Student: How does a small protein grip a mostly helical surface where greasy side chains lie among charged ones? It has to cover the first kind without stranding the second away from water. The target is an ABM domain-containing protein from Actinomycetes, and the design is a 65-residue minibinder.

Target sequence: MPDQGVTFINVIEVAAADVDAFVDQWRERAALMRTAPGFRDVRLHRALLPDTRFQLINVAHWDSAEACEAAGLNPTVVASVDQARRVATANPALYEVVAEFP

Starting binder: MMTYEEEREYVKRLAERMYEQYKEEGVNKEEVLDKFLVYLENFLNKDALGLDDSDIEEIVSELFQ

Tutor: All the structures and binding effects here are computed, not measured. The binder's first helix lies along target Glu69, Ala70 and Leu73, while its second reaches Val78, Val81 and Arg85. Each round is compared with the parent sequence, meaning the best design so far.

Student: Binder Gln21, in the first helix, rests on target Leu73. Is Gln21→Lys positive, negative or null for affinity?

Tutor: Null, the prediction says. Lysine also rests on Leu73, its carbon chain probably standing in for glutamine's. The parent stays.

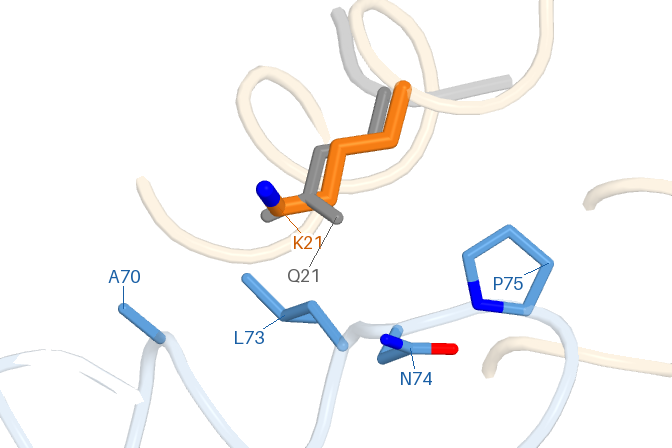
Gln21→Lys near target Leu73 and Pro75, with the old side chain gray, the new one orange and target residues blue. Dashes in these pictures mark polar contacts in a single prediction; the discussion ignores those that don't recur across predictions.

Student: Binder Leu14 lies against target Glu69, and binder Phe43, in the second helix, sits among target Phe8, Gly72, Val77 and Val81. Can I order Leu14→Phe with Phe43→Tyr without losing binding?

Tutor: No, predicted binding drops sharply, and the model cannot place the binder reliably. A hydroxyl may be costly in that greasy pocket, or the ring at 14 may be too bulky. The pairing hides which, and neither is kept.

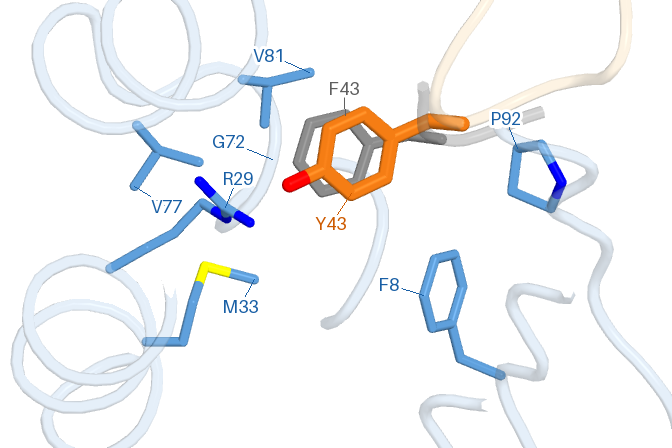
Phe43→Tyr among target Phe8, Met33, Gly72, Val77 and Val81.

Student: Does Gln21→Lys, again at target Leu73, make the binder stick better alongside Asn28→Thr, in a binder loop clear of the target?

Tutor: No, predicted binding stays roughly where it was. Lys21 reaches Pro75 as well as Leu73, to no evident benefit, and Thr28 stays off the interface. The parent stands.

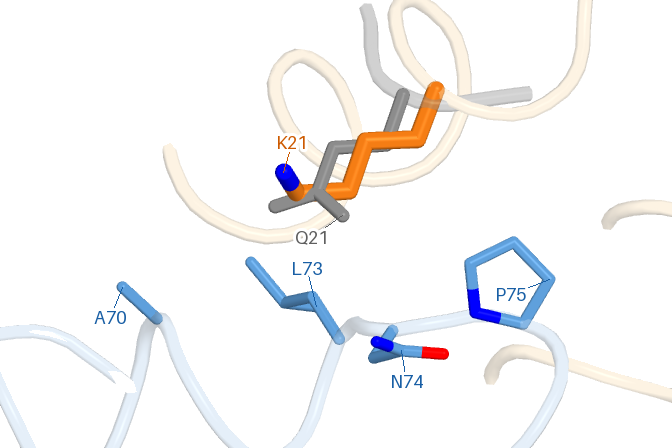
Gln21→Lys beside target Ala70, Leu73, Asn74 and Pro75.

Student: Binder Glu25, in the first helix, grazes target Pro75, and binder Leu44, in a loop, grazes target Pro92. What do Glu25→Ala and Leu44→Asp do to affinity?

Tutor: They lower it greatly in the prediction and are discarded. Ala25 loses touch with the target, and Asp44 lands near target Glu69. Repulsion between the two carboxylates is a plausible cause, though the alanine may contribute.

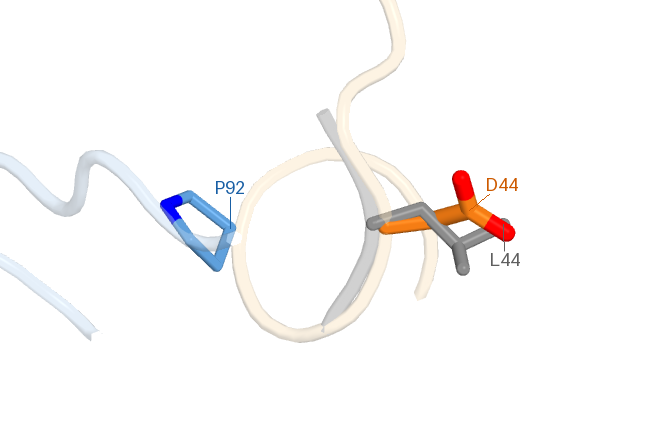
Leu44→Asp with target Pro92.

Student: Binder Lys35, in the second helix, leans on target Val78. Does Lys35→Val favour or disfavour binding?

Tutor: It is predicted to disfavour binding strongly, so lysine stays. Valine still touches Val78, so the contacts don't explain the loss. Valine's weaker liking for helices is one possibility.

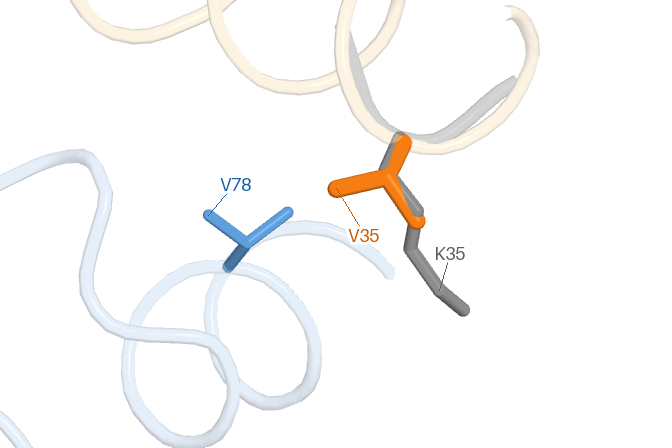
Lys35→Val against target Val78.

Student: Binder Tyr10, in the first helix, lies against target Glu69 and hydrogen-bonds to it, while binder Phe43 occupies the pocket by target Phe8. What would you anticipate from Tyr10→Leu with Phe43→Trp?

Tutor: A predicted decline, so neither is kept. Leu10 hardly reaches Glu69, though binder Leu44 now settles against it. Trp43 trades Phe8 for target Met33 and Cys68, hydrogen-bonding to the Cys68 backbone. Either the lost tyrosine bond or the reseated ring could be responsible.

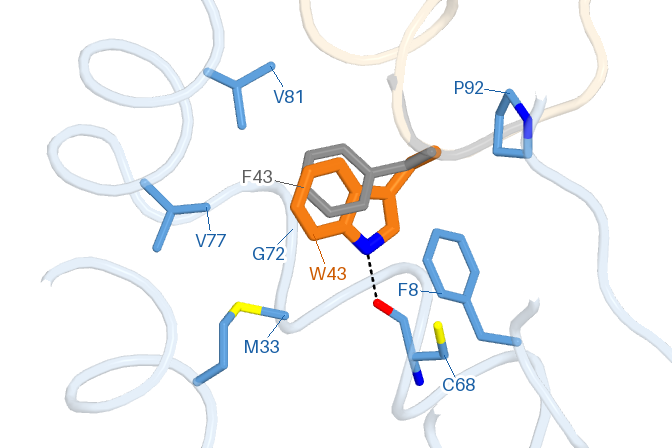
Phe43→Trp among target Phe8, Met33, Cys68, Gly72, Val77 and Val81.

Student: Binder Tyr39, in the second helix, covers target Gly72 and Leu73 and hydrogen-bonds to the backbone of Glu69. How do you rate Tyr39→Glu?

Tutor: Strongly negative, by prediction, with no trustworthy bound arrangement. Glutamate would replace a broad ring with a negative charge, over nonpolar surface and near an acidic residue. Tyrosine stays.

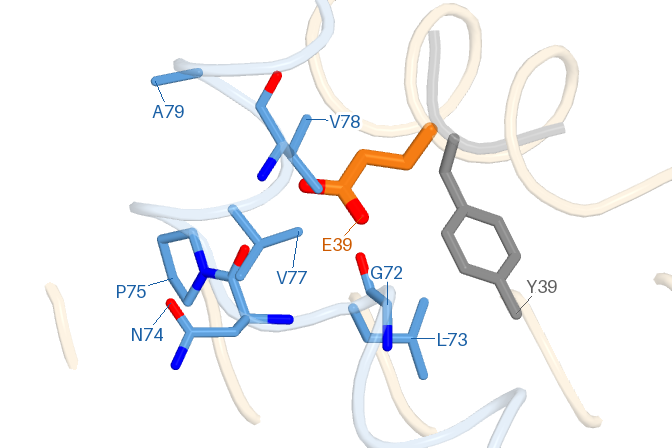
Tyr39→Glu, laid onto the parent's pose, near target Gly72, Leu73 and Val78.

Student: Binder Tyr10 bonds to target Glu69, and binder Leu44 just brushes target Pro92. Is Tyr10→Pro with Leu44→Ile safe to order?

Tutor: Yes, binding is expected to hold steady, though the parent is not replaced. Pro10 leaves the target, Ile44 settles against Glu69, and binder Phe43 picks up target Met33. Either Tyr10 is dispensable or the new packing offsets its loss.

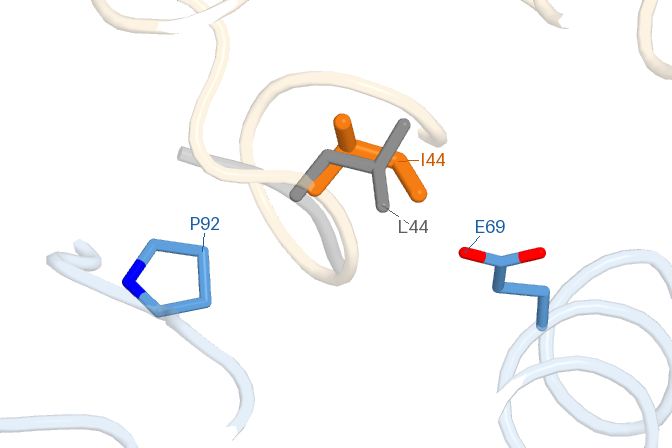
Leu44→Ile with target Glu69 and Pro92.

Student: Binder Tyr22, in the first helix, rests on target Pro75. Does Tyr22→Phe tighten binding?

Tutor: No, the prediction hardly moves, and tyrosine stays. Phenylalanine keeps Pro75 and adds Val78, suggesting that the ring is enough for this contact in this parent.

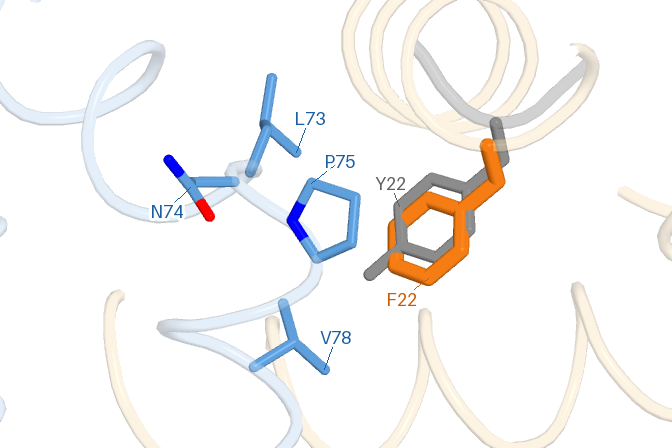
Tyr22→Phe beside target Pro75 and Val78.

Student: Binder Glu41, in the second helix, forms a salt bridge with target Arg85. What does Glu41→Tyr do to affinity?

Tutor: Nothing meaningful in the prediction, so it isn't adopted. Tyrosine lies against target Val81, Arg85, Thr89 and Ala90 and hydrogen-bonds to the backbones of Ala88 and Ala90. Those contacts seem only to repay the lost salt bridge.

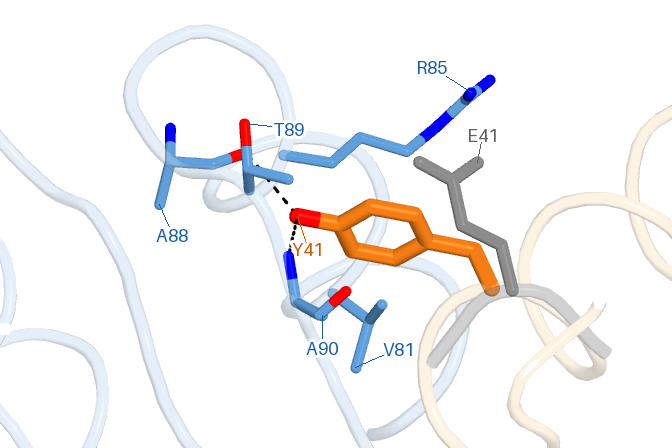
Glu41→Tyr among target Val81, Arg85, Ala88, Thr89 and Ala90.

Student: Comment on Tyr10→Trp with Glu41→Leu, replacing the binder's polar partners for target Glu69 and Arg85.

Tutor: The pair heavily disfavours predicted binding and is dropped. No dependable complex emerges. Each polar contact has been lost before without harm, so losing both together, or a poor fit of either newcomer, may be the trouble.

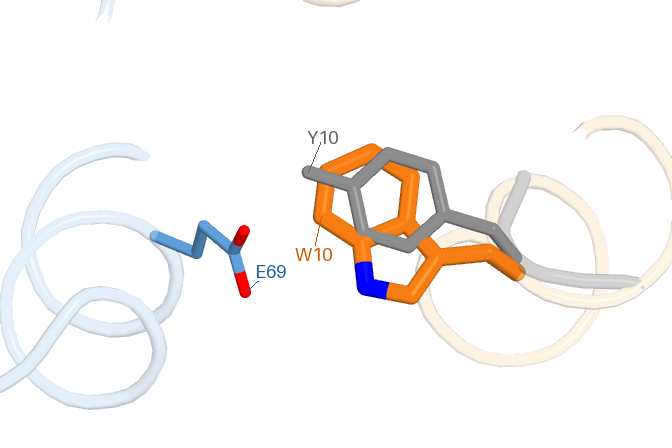
Tyr10→Trp, laid onto the parent's pose, near target Glu69.

Student: Binder Tyr39 spans target Gly72 and Leu73 and bonds to the Glu69 backbone. What would you expect of Tyr39→Trp?

Tutor: A decline in predicted binding, so the parent stands. Tryptophan lies against all of those residues but lacks the hydrogen bond. An aromatic ring alone apparently cannot replace tyrosine's well-placed hydroxyl.

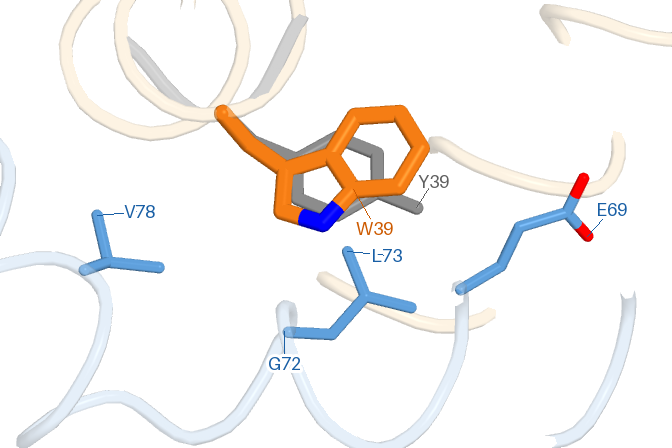
Tyr39→Trp over target Glu69, Gly72 and Leu73.

Student: At that same position, with the same parental contacts, how do you rate Tyr39→Thr?

Tutor: Very negative, as modelled, and it is not kept. Threonine still touches Gly72 and Leu73 and bonds to the Gly72 backbone instead. Binder Phe36 now meets Leu73, and binder Leu44 meets Glu69. Taken together, the replacements suggest that position 39 needs both a ring and a hydroxyl that reaches the Glu69 backbone.

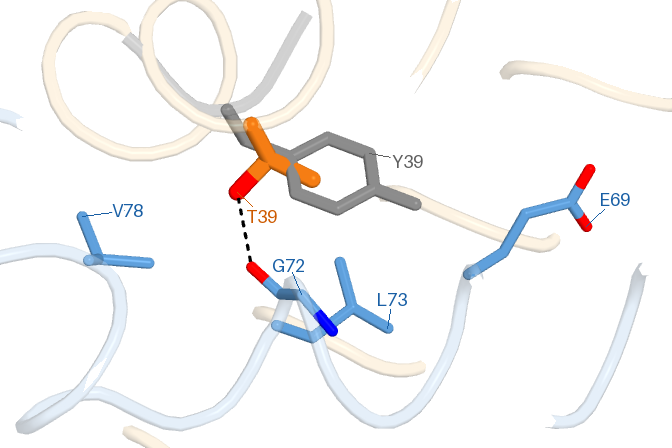
Tyr39→Thr near target Glu69, Gly72 and Leu73.

Student: Binder Asp34, in the second helix, and Asp52, in a loop, make no lasting contact with the target. Can I order Asp34→Tyr with Asp52→Ser without losing binding?

Tutor: Yes, predicted binding improves, and both enter the parent sequence. Tyr34 lies against target Asp82 and hydrogen-bonds to it, while Ser52 stays off the interface. The new contact is the likelier cause, but shedding negative charge near an acidic target might also help.

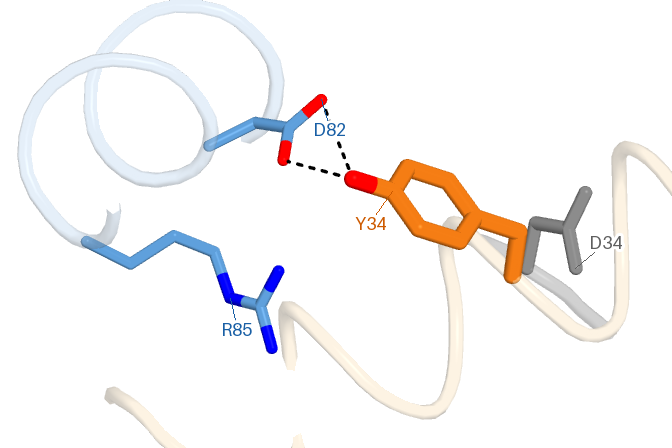
Asp34→Tyr beside target Asp82 and Arg85.

Student: In this new parent, the binder's loop residue Asn45 only skims target Pro92. Does Asn45→Asp make it stick better?

Tutor: Yes, predicted binding improves, and Asp45 is carried forward. It rests on Ala93 in a target strand, and binder Tyr34 gains a hydrogen bond to target Arg85. Aspartate forms no salt bridge, so the benefit may come from a subtle reseating of the binder.

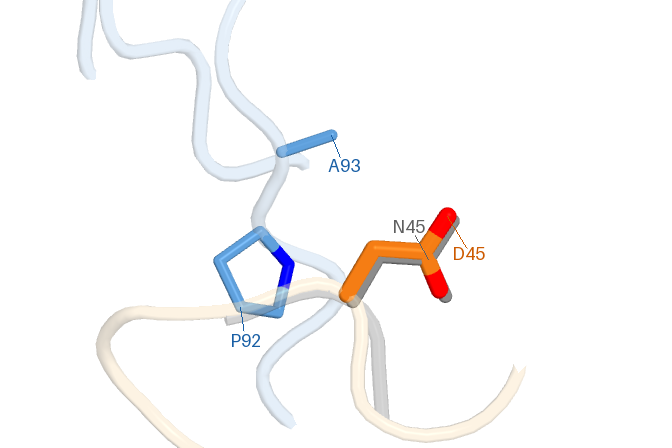
Asn45→Asp near target Pro92 and Ala93.

Student: Binder Leu14 now only brushes target Glu69 and Leu73, and binder Leu44 brushes Glu69 and Pro92. What do Leu14→Ile and Leu44→Ile do to affinity?

Tutor: They raise it in the prediction, and both join the parent. Ile14 sits against Leu73 and Ile44 against Glu69. Binder Tyr22 gains a hydrogen bond to the Leu73 backbone, while binder Gln21 slips off Pro75. Branching nearer the backbone may give a snugger fit, though this round cannot divide the credit.

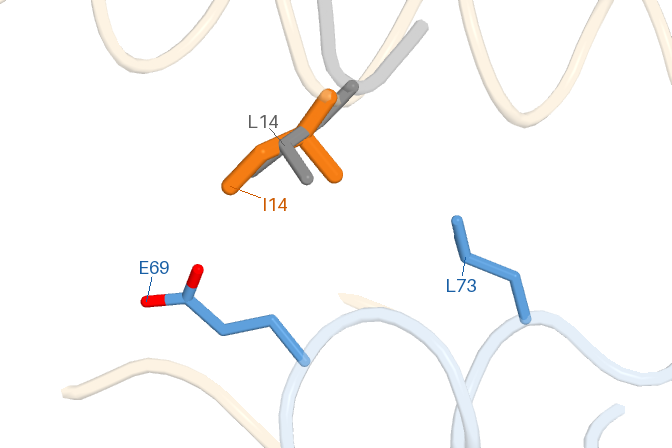
Leu14→Ile between target Glu69 and Leu73.

Student: Binder Met1 is away from the target, and binder Ile14 touches target Leu73. Does Met1→Ser with the reversal Ile14→Leu favour or disfavour binding?

Tutor: Neither, in the prediction, so the parent stays. Ser1 makes no contact, Leu14 leans on Glu69, and binder Gln21 takes up Leu73. That hints that Ile44 supplied more of the preceding gain, assuming the serine is inert.

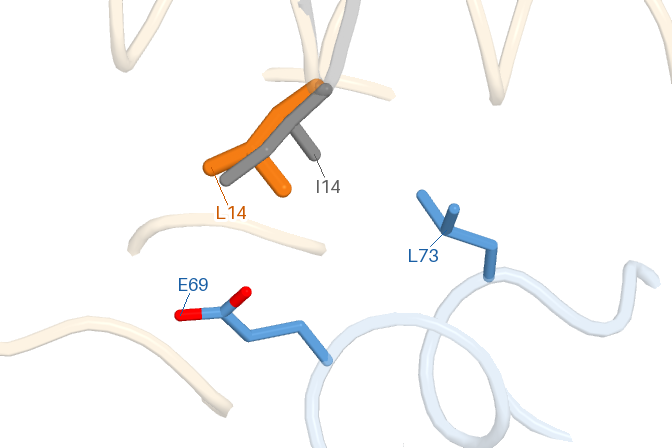
Ile14→Leu between target Glu69 and Leu73.

Student: Binder Gln21 now lightly touches target Ala70, Leu73, Asn74 and Pro75. What would you anticipate from Gln21→Lys in this parent?

Tutor: Essentially no predicted change, and glutamine stays. Lysine rests on Leu73 without finding an acidic partner, which may be why its charge earns nothing.

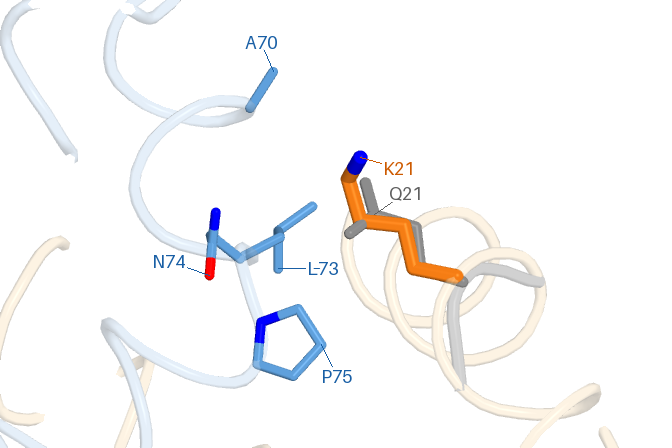
Gln21→Lys with target Ala70, Leu73, Asn74 and Pro75.

Student: Binder Tyr10 and Tyr34 lie against and hydrogen-bond to target Glu69 and Asp82, respectively. How do you rate Tyr10→Arg with Tyr34→Val?

Tutor: Strongly negative, according to the prediction, and neither is kept. Arg10 forms a salt bridge with Glu69, but Val34 loses contact with the target. Losing the Asp82 contact could outweigh an exposed ion pair, and valine may weaken the helix, though arginine cannot be cleared of blame.

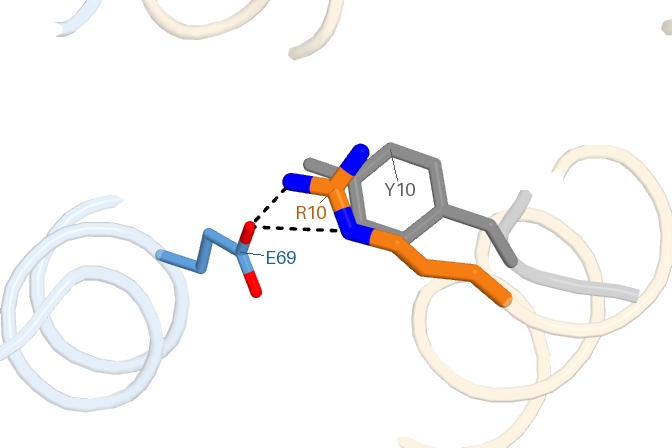
Tyr10→Arg beside target Glu69.

Student: Which design comes out best overall?

Tutor: The one carrying Leu14→Ile, Asp34→Tyr, Leu44→Ile, Asn45→Asp and Asp52→Ser. It is predicted to bind far better than the starting binder, with a confidently modelled interface.

Final binder: MMTYEEEREYVKRIAERMYEQYKEEGVNKEEVLYKFLVYLENFIDKDALGLSDSDIEEIVSELFQ

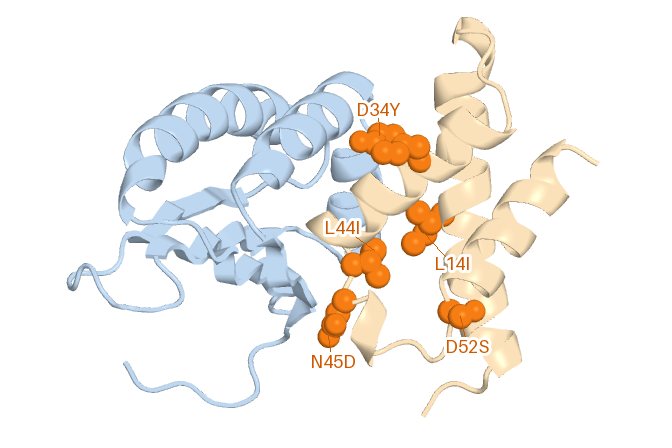
The final complex, with the target pale blue, the binder pale orange and side chains that differ from the start as orange spheres.

Student: So what does this target want from a binder?

Tutor: The predictions favor a nonpolar centre with polar partners around it. Binder Tyr39 has the clearest support, with its ring over target Gly72 and Leu73 and its hydroxyl at the Glu69 backbone. Phe43 fills the pocket by target Phe8, Val77 and Val81, and larger rings there fare poorly, although only in paired mutations. Binder Ile14 and Met18 cover Leu73, Tyr22 covers Pro75, and Val38 lies on Val78 and Val81, though positions 18 and 38 are untested.

Around that centre, the predictions favor tyrosine at binder position 34 for target Asp82, isoleucine at 44 against Glu69, and aspartate at 45 by Ala93. Binder Tyr10, Arg17 and Glu41 pair with target Glu69, Glu66 and Arg85, respectively. There appears to be latitude for leucine at 14, lysine at 21, phenylalanine at 22 and tyrosine at 41.

They argue against replacing Tyr39 or putting valine at 35 and, less certainly, against an acid at 44 or valine at 34. An added contact alone does not promise better predicted binding, especially when it costs one that already fits.